Lecture notes: a nanobody against a thioredoxin family protein

The target is a thioredoxin family protein from Pseudomonas qingdaonensis, possibly one domain of a longer chain, and the binder is a nanobody, a single antibody domain of 118 residues.

Target sequence: VSAWQTVNTPAALDGLLAEARAAGQPLLLDWYADWCISCKVIKHDVLGDPAVQAQLQGYRLVRFDITESNAEQRALLDRYQLFGPPGFLVFAANGSEKTDSRVIGEVKAGEFAEHLARIRSEVGL
Starting nanobody sequence: EVQLQESGGGLVQAGGSLRLSCAASGSISIIYMAGWYRQAPGKQREVVAVIYEGDYTEYVDSVKGRFTISRDNAKNTVYLQMNSLKPEDTAVYYCNVQTRRIGAKSEWGKGTLVTVSS

Residue numbers simply count along each chain, so they do not follow an antibody numbering scheme. Every structure and every outcome below is computed, not measured, and an experiment could disagree.

The site on the target is a patch of loops flanked by helices. Its apolar part includes Trp35, Phe83, Ile104 and Val103; its charged part includes Arg74, Glu106 and His115. In the starting model, the binder's Tyr52 and Tyr56 (second binding loop, CDR2) lie against target Trp35. Its Met33 (CDR1), Tyr37 (framework), Asn96 and Gln98 (both CDR3) gather around target Phe83. Further along CDR3, Arg101 and Ile102 reach the stretch from Ile104 to Val107. Each mutant below is compared with the incumbent, the best design so far.

1. The first mutation is I102M, in CDR3. In the incumbent, Ile102 sits against target Val103, Val107 and His115. Once the I102M variant is adopted, the binder is predicted to bind the target more loosely, so Ile102 stays. The model does not settle on a reliable pose for Met102, so its contacts cannot be read. A plausible reason is shape: methionine is also apolar, but it is longer and more flexible than branched isoleucine.

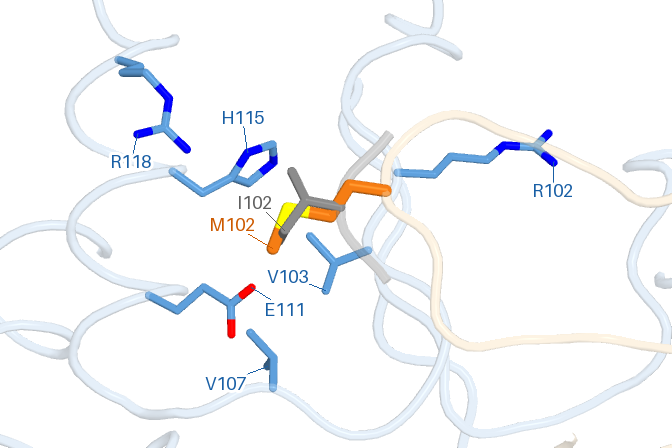
Close-up of I102M, with the old side chain in gray, the new one in orange and target residues Val103, Val107 and His115 among those in blue. Each close-up shows one of several predicted models, with close polar atoms joined by dashes; the discussion ignores those that don't recur across predictions.

2. Next comes A34M, in CDR1. Ala34 makes only slight contact with target Phe83. Predicted binding with A34M worsens, and the incumbent stands. Again the modelled pose is too uncertain to show where the new side chain goes. Methionine is much larger than alanine, so crowding is a reasonable guess.

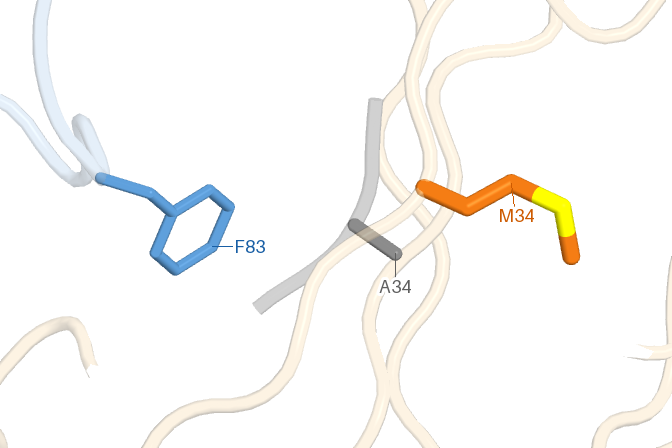
Close-up of A34M beside target Phe83.

3. The mutation E53H falls in CDR2. Glu53 hydrogen-bonds through its side chain to the backbone of target Glu106 and packs against that residue, although the two carry like charges. With E53H, the binder may well bind the target less avidly, by the model's estimate, and Glu53 is kept. No dependable pose emerges for His53. The loss suggests that the hydrogen bond is worth more than the nearby like charge costs.

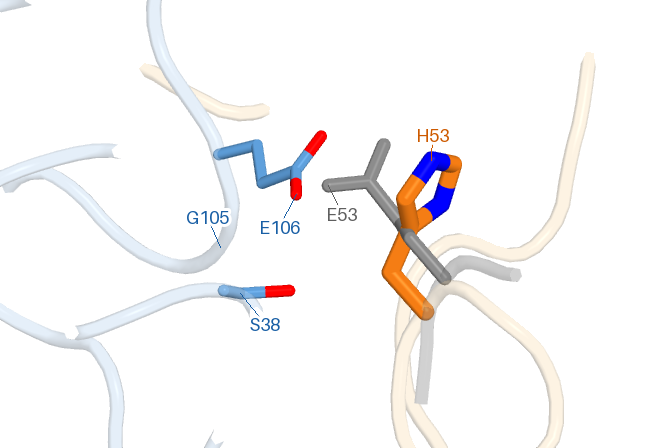
Close-up of E53H, with target Ser38, Gly105 and Glu106 drawn.

4. G35S adds a small polar side chain in CDR1, where Gly35 just grazes target Phe83. Swap in G35S and the binder is predicted to end up binding just like the incumbent, which therefore remains unchanged. Ser35 now packs on Phe83, but this extra contact brings no predicted benefit. Serine is small, which may be why it is tolerated.

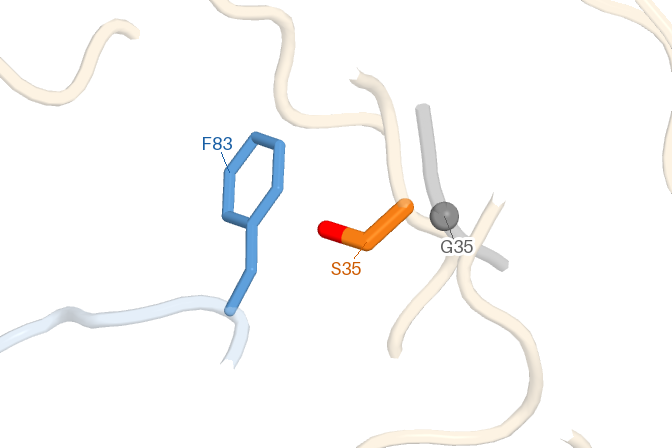
Close-up of G35S beside target Phe83.

5. R101W replaces a CDR3 residue with several roles. Arg101 pairs with target Ile104 backbone to backbone and packs on it, while its side chain hydrogen-bonds to the backbone of target Glu106. Record for R101W. Predicted outcome: loss of affinity. Arg101 stays. The pose of Trp101 is not trustworthy enough to interpret. Tryptophan's bulky, uncharged ring system is probably a poor stand-in for a long, charged side chain here.

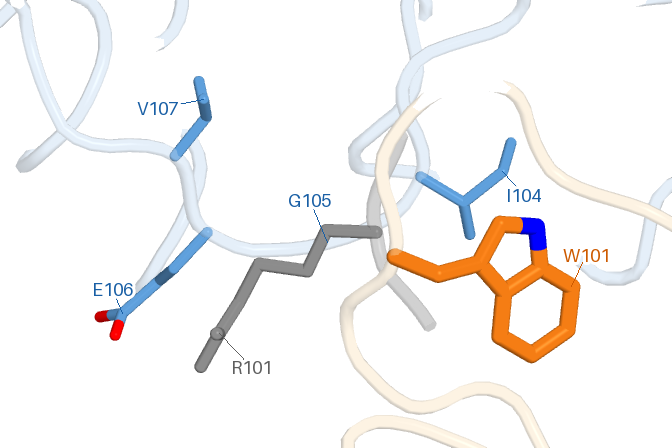
Close-up of R101W, with target Ile104, Gly105, Glu106 and Val107 drawn.

6. E53L returns to CDR2, where Glu53 holds the backbone of target Glu106. Once the E53L variant is adopted, the binder is predicted to bind the target more loosely, and the incumbent keeps Glu53. The model gives no firm placement for Leu53. Leucine removes the like charge but cannot form a side-chain hydrogen bond, which fits the loss.

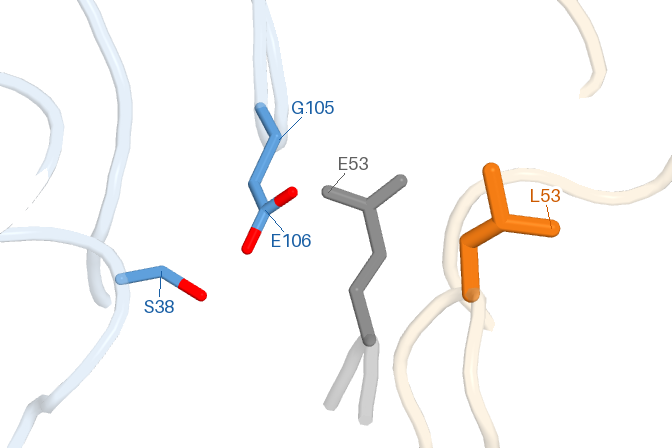
Close-up of E53L, with target Ser38, Gly105 and Glu106 drawn.

7. Y52T trims a large aromatic residue in CDR2. Tyr52 packs on target Trp35. Predicted binding with Y52T improves, and Thr52 is carried forward in the new incumbent. Thr52 makes only slight contact with target Pro85, and the packing on Trp35 is gone. The listed contacts do not explain the gain; they show only that tyrosine is not essential here.

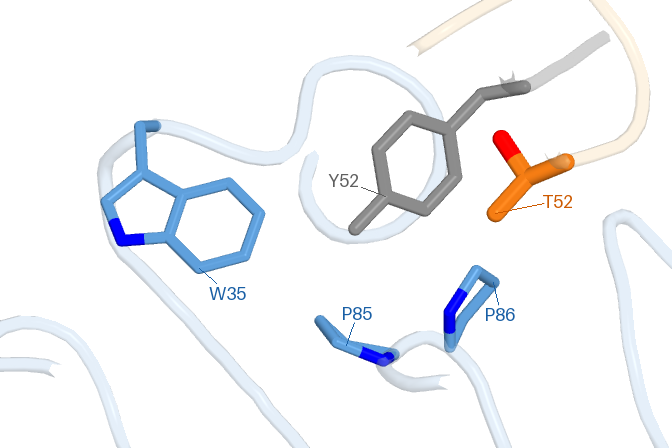
Close-up of Y52T, with target Trp35, Pro85 and Pro86 drawn.

8. A34S is a modest change in CDR1, at the alanine that lightly touches target Phe83. With A34S, the binder may well bind the target less avidly, according to the prediction, so Ala34 remains. Ser34 touches Phe83 as lightly as before, while the binder's Ile102 loses its packing on target Glu111. Serine is nearly as small as alanine, so bulk is an unlikely cause; its added polarity may be unwelcome.

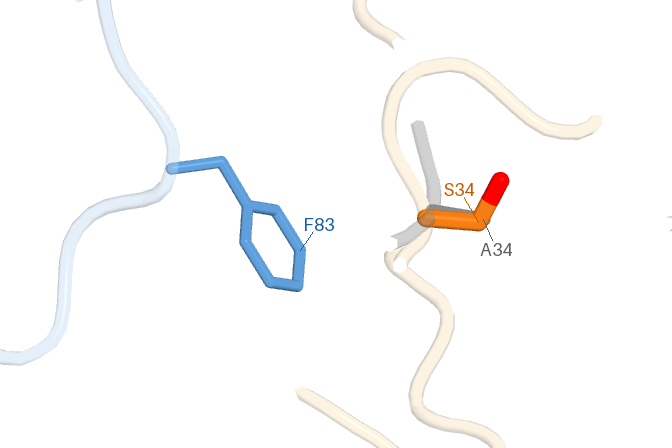
Close-up of A34S beside target Phe83.

9. T52L puts a larger apolar side chain at the CDR2 position where Thr52 barely meets target Pro85. Swap in T52L and the binder is predicted to end up a stronger binder; Leu52 joins the incumbent. Leu52 packs on target Trp35, Phe83 and Gly84. An apolar side chain against two aromatic ones is a natural match, and it likely accounts for the gain.

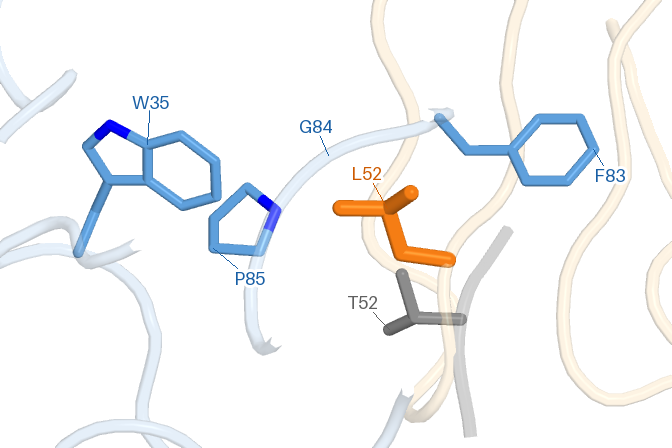
Close-up of T52L, with target Trp35, Phe83, Gly84 and Pro85 drawn.

10. A34L tries a branched apolar side chain in CDR1, again where Ala34 lightly touches target Phe83. Record for A34L. Predicted outcome: loss of affinity. The incumbent is unchanged. Leu34 gets no more than the same light touch, and the binder's Ser106 stops packing on Phe83. The added bulk seems to earn nothing and may disturb its surroundings.

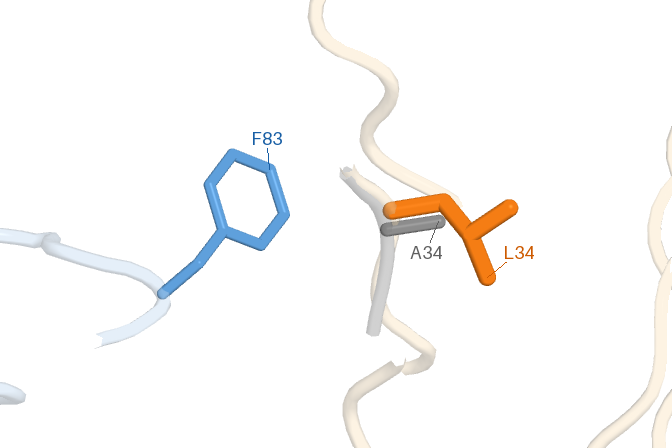
Close-up of A34L beside target Phe83.

11. G35R places a long, charged side chain in CDR1, where Gly35 only grazes target Phe83. Once the G35R variant is adopted, the binder is predicted to bind the target more loosely, and Gly35 is retained. Arg35 does pack on Phe83. Elsewhere, the binder's Glu58 exchanges its salt bridge with target Arg74 for a hydrogen bond to Ser69, and Arg101 gains a hydrogen bond to the backbone of Glu106 but no longer packs on Ile104 and Gly105. Arginine's size and charge probably force these shifts.

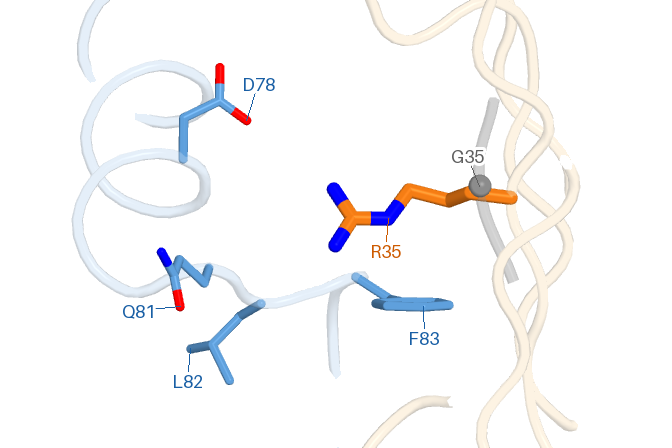
Close-up of G35R, with target Asp78, Gln81, Leu82 and Phe83 drawn.

12. I102P puts a rigid residue in CDR3, where Ile102 packs on target Val103, Val107 and His115. Predicted binding with I102P worsens, and by a large margin; Ile102 stays. The model finds no convincing pose for Pro102. Proline restricts the backbone and offers a smaller apolar surface, either of which could hurt.

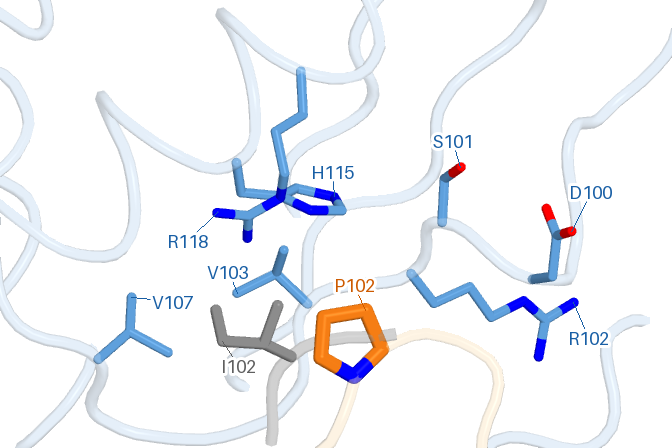
Close-up of I102P laid onto the earlier design's pose, with target Val103, Val107 and His115 among the residues drawn.

13. E58W exchanges a charged CDR2 residue for a large aromatic one. Glu58 forms a salt bridge with target Arg74. With E58W, the binder may well bind the target more avidly, the model predicts, and Trp58 enters the incumbent beside Leu52. The salt bridge is gone, and Trp58 packs on Arg74 instead. A broad aromatic surface can pack well against arginine's long side chain, which may more than repay the lost charge pair.

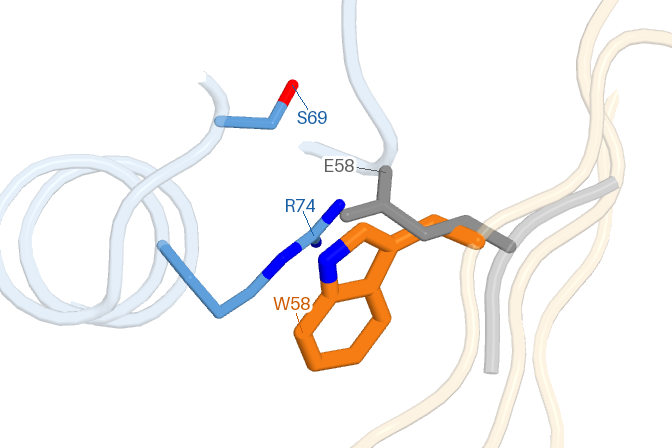
Close-up of E58W, with target Ser69 and Arg74 drawn.

14. I102P is tested again, now on the incumbent with Trp58, where Ile102 packs on target Val103 and His115. Swap in I102P and the binder is predicted to end up a much weaker binder, so Ile102 remains. Pro102 keeps no steady contact with the target. Arg101 loses its backbone pairing with target Ile104, and Glu53 hydrogen-bonds to Ser38 rather than to the backbone of Glu106. Proline's rigidity may well be what upsets this loop.

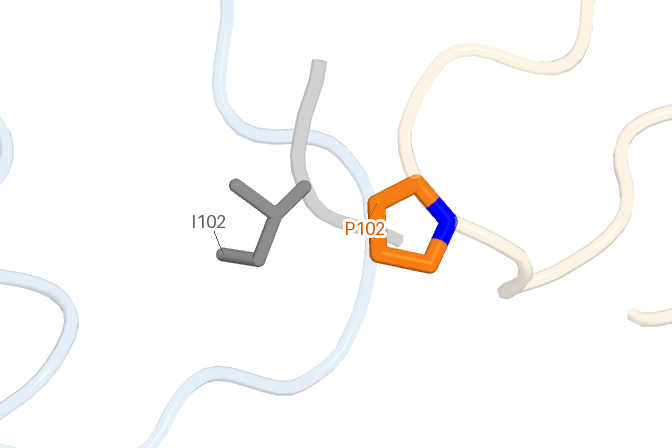
Close-up of I102P with the old binder laid onto the new pose; no target residue is close enough to be drawn.

15. A34F brings an aromatic ring to CDR1, where Ala34 brushes target Phe83. Record for A34F. Predicted outcome: a large loss of affinity. Ala34 stays. Phe34 still only brushes Phe83, and the binder's Tyr37 no longer packs there. Arg101 gains a hydrogen bond to the backbone of Glu106, without rescuing the design. The ring is probably too big for this spot.

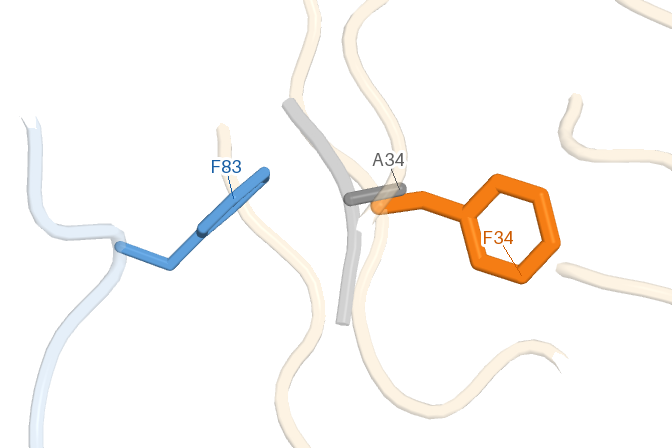
Close-up of A34F beside target Phe83.

16. V50D introduces a negative charge in CDR2, where Val50 packs on target Phe83. Once the V50D variant is adopted, the binder is predicted to bind the target more loosely, and Val50 is kept. Asp50 forms a salt bridge with target Arg74 and still packs on Phe83, but the binder's Val47 loses its packing on Arg74 and Asp78. The new charge pair apparently does not cover the cost of a charged group in an apolar setting.

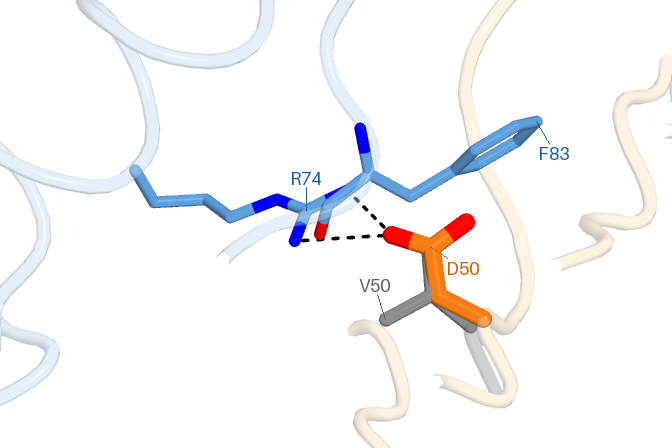
Close-up of V50D, with target Arg74 and Phe83 drawn.

17. A34K puts a long, positively charged side chain at Ala34, which lightly touches target Phe83. Predicted binding with A34K worsens sharply, and the incumbent stands. Lys34 makes the same light touch, while Gln98 loses its packing on Phe83. Arg101 gains a hydrogen bond to the backbone of Glu106 and Ala104 packs on Arg102, yet neither compensates. Size and charge both look unsuitable here.

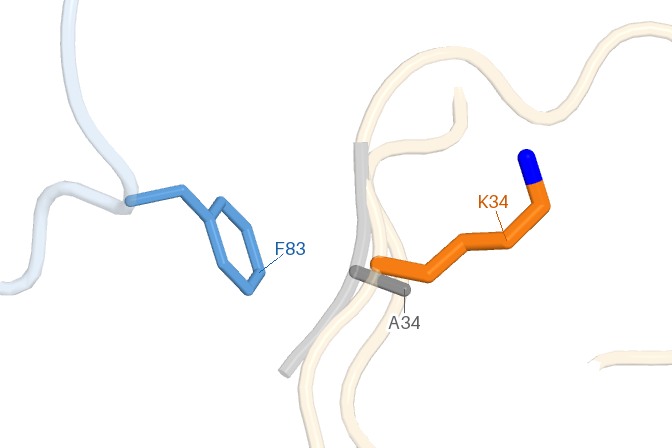
Close-up of A34K beside target Phe83.

18. E53K reverses the charge in CDR2, where Glu53 hydrogen-bonds to the backbone of target Glu106. With E53K, the binder may well bind the target far less avidly, on the model's reckoning, and Glu53 is retained. Lys53 hardly contacts Glu106. Arg101 gains a salt bridge with target Glu111 but stops packing on Glu106, and Val47 loses Asp78. Opposite charge alone evidently does not replace the hydrogen bond.

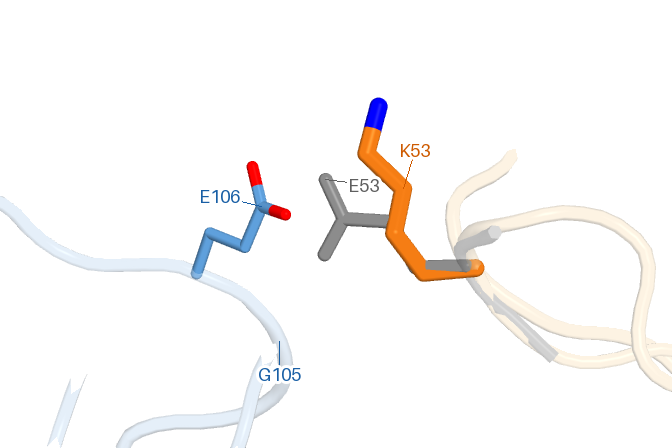
Close-up of E53K, with target Gly105 and Glu106 drawn.

The overall best is therefore the incumbent from paragraph 13, which differs from the start by Y52L and E58W. It is predicted to bind far better than the starting design, and its modelled interface is confident.

Final nanobody sequence: EVQLQESGGGLVQAGGSLRLSCAASGSISIIYMAGWYRQAPGKQREVVAVILEGDYTWYVDSVKGRFTISRDNAKNTVYLQMNSLKPEDTAVYYCNVQTRRIGAKSEWGKGTLVTVSS

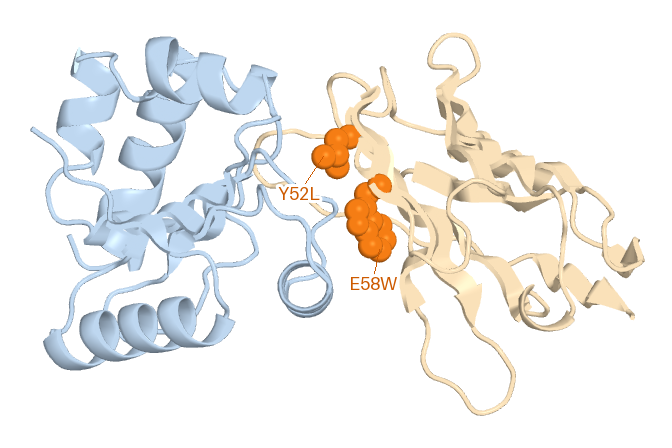
The whole final complex, with the target in pale blue, the binder in pale orange and the side chains that differ from the start shown as orange spheres.

What does this target want from a binder? The predictions favor an apolar side chain at position 52, where leucine covers Trp35, Phe83 and Gly84; threonine also improves on tyrosine there, for reasons the contacts leave open. At position 58 they favor tryptophan packed on Arg74 over a glutamate salt bridge. Position 50 tells a similar story: valine against Phe83 is preferred to aspartate, even though aspartate pairs with Arg74.

Position 53 calls for glutamate and its hydrogen bond to the backbone of Glu106, since histidine, leucine and lysine are all predicted to weaken binding. In CDR3, isoleucine at 102 is preferred to methionine and strongly preferred to proline, while arginine at 101 outdoes tryptophan, the only alternative tried.

Near Phe83, position 34 should remain alanine: larger side chains fail in the model, and even serine costs something. Position 35 accepts serine without gain but not arginine. The things to avoid, then, are bulk at 34, proline at 102, and new charges placed beside Phe83 in the hope that one added contact will pay for them.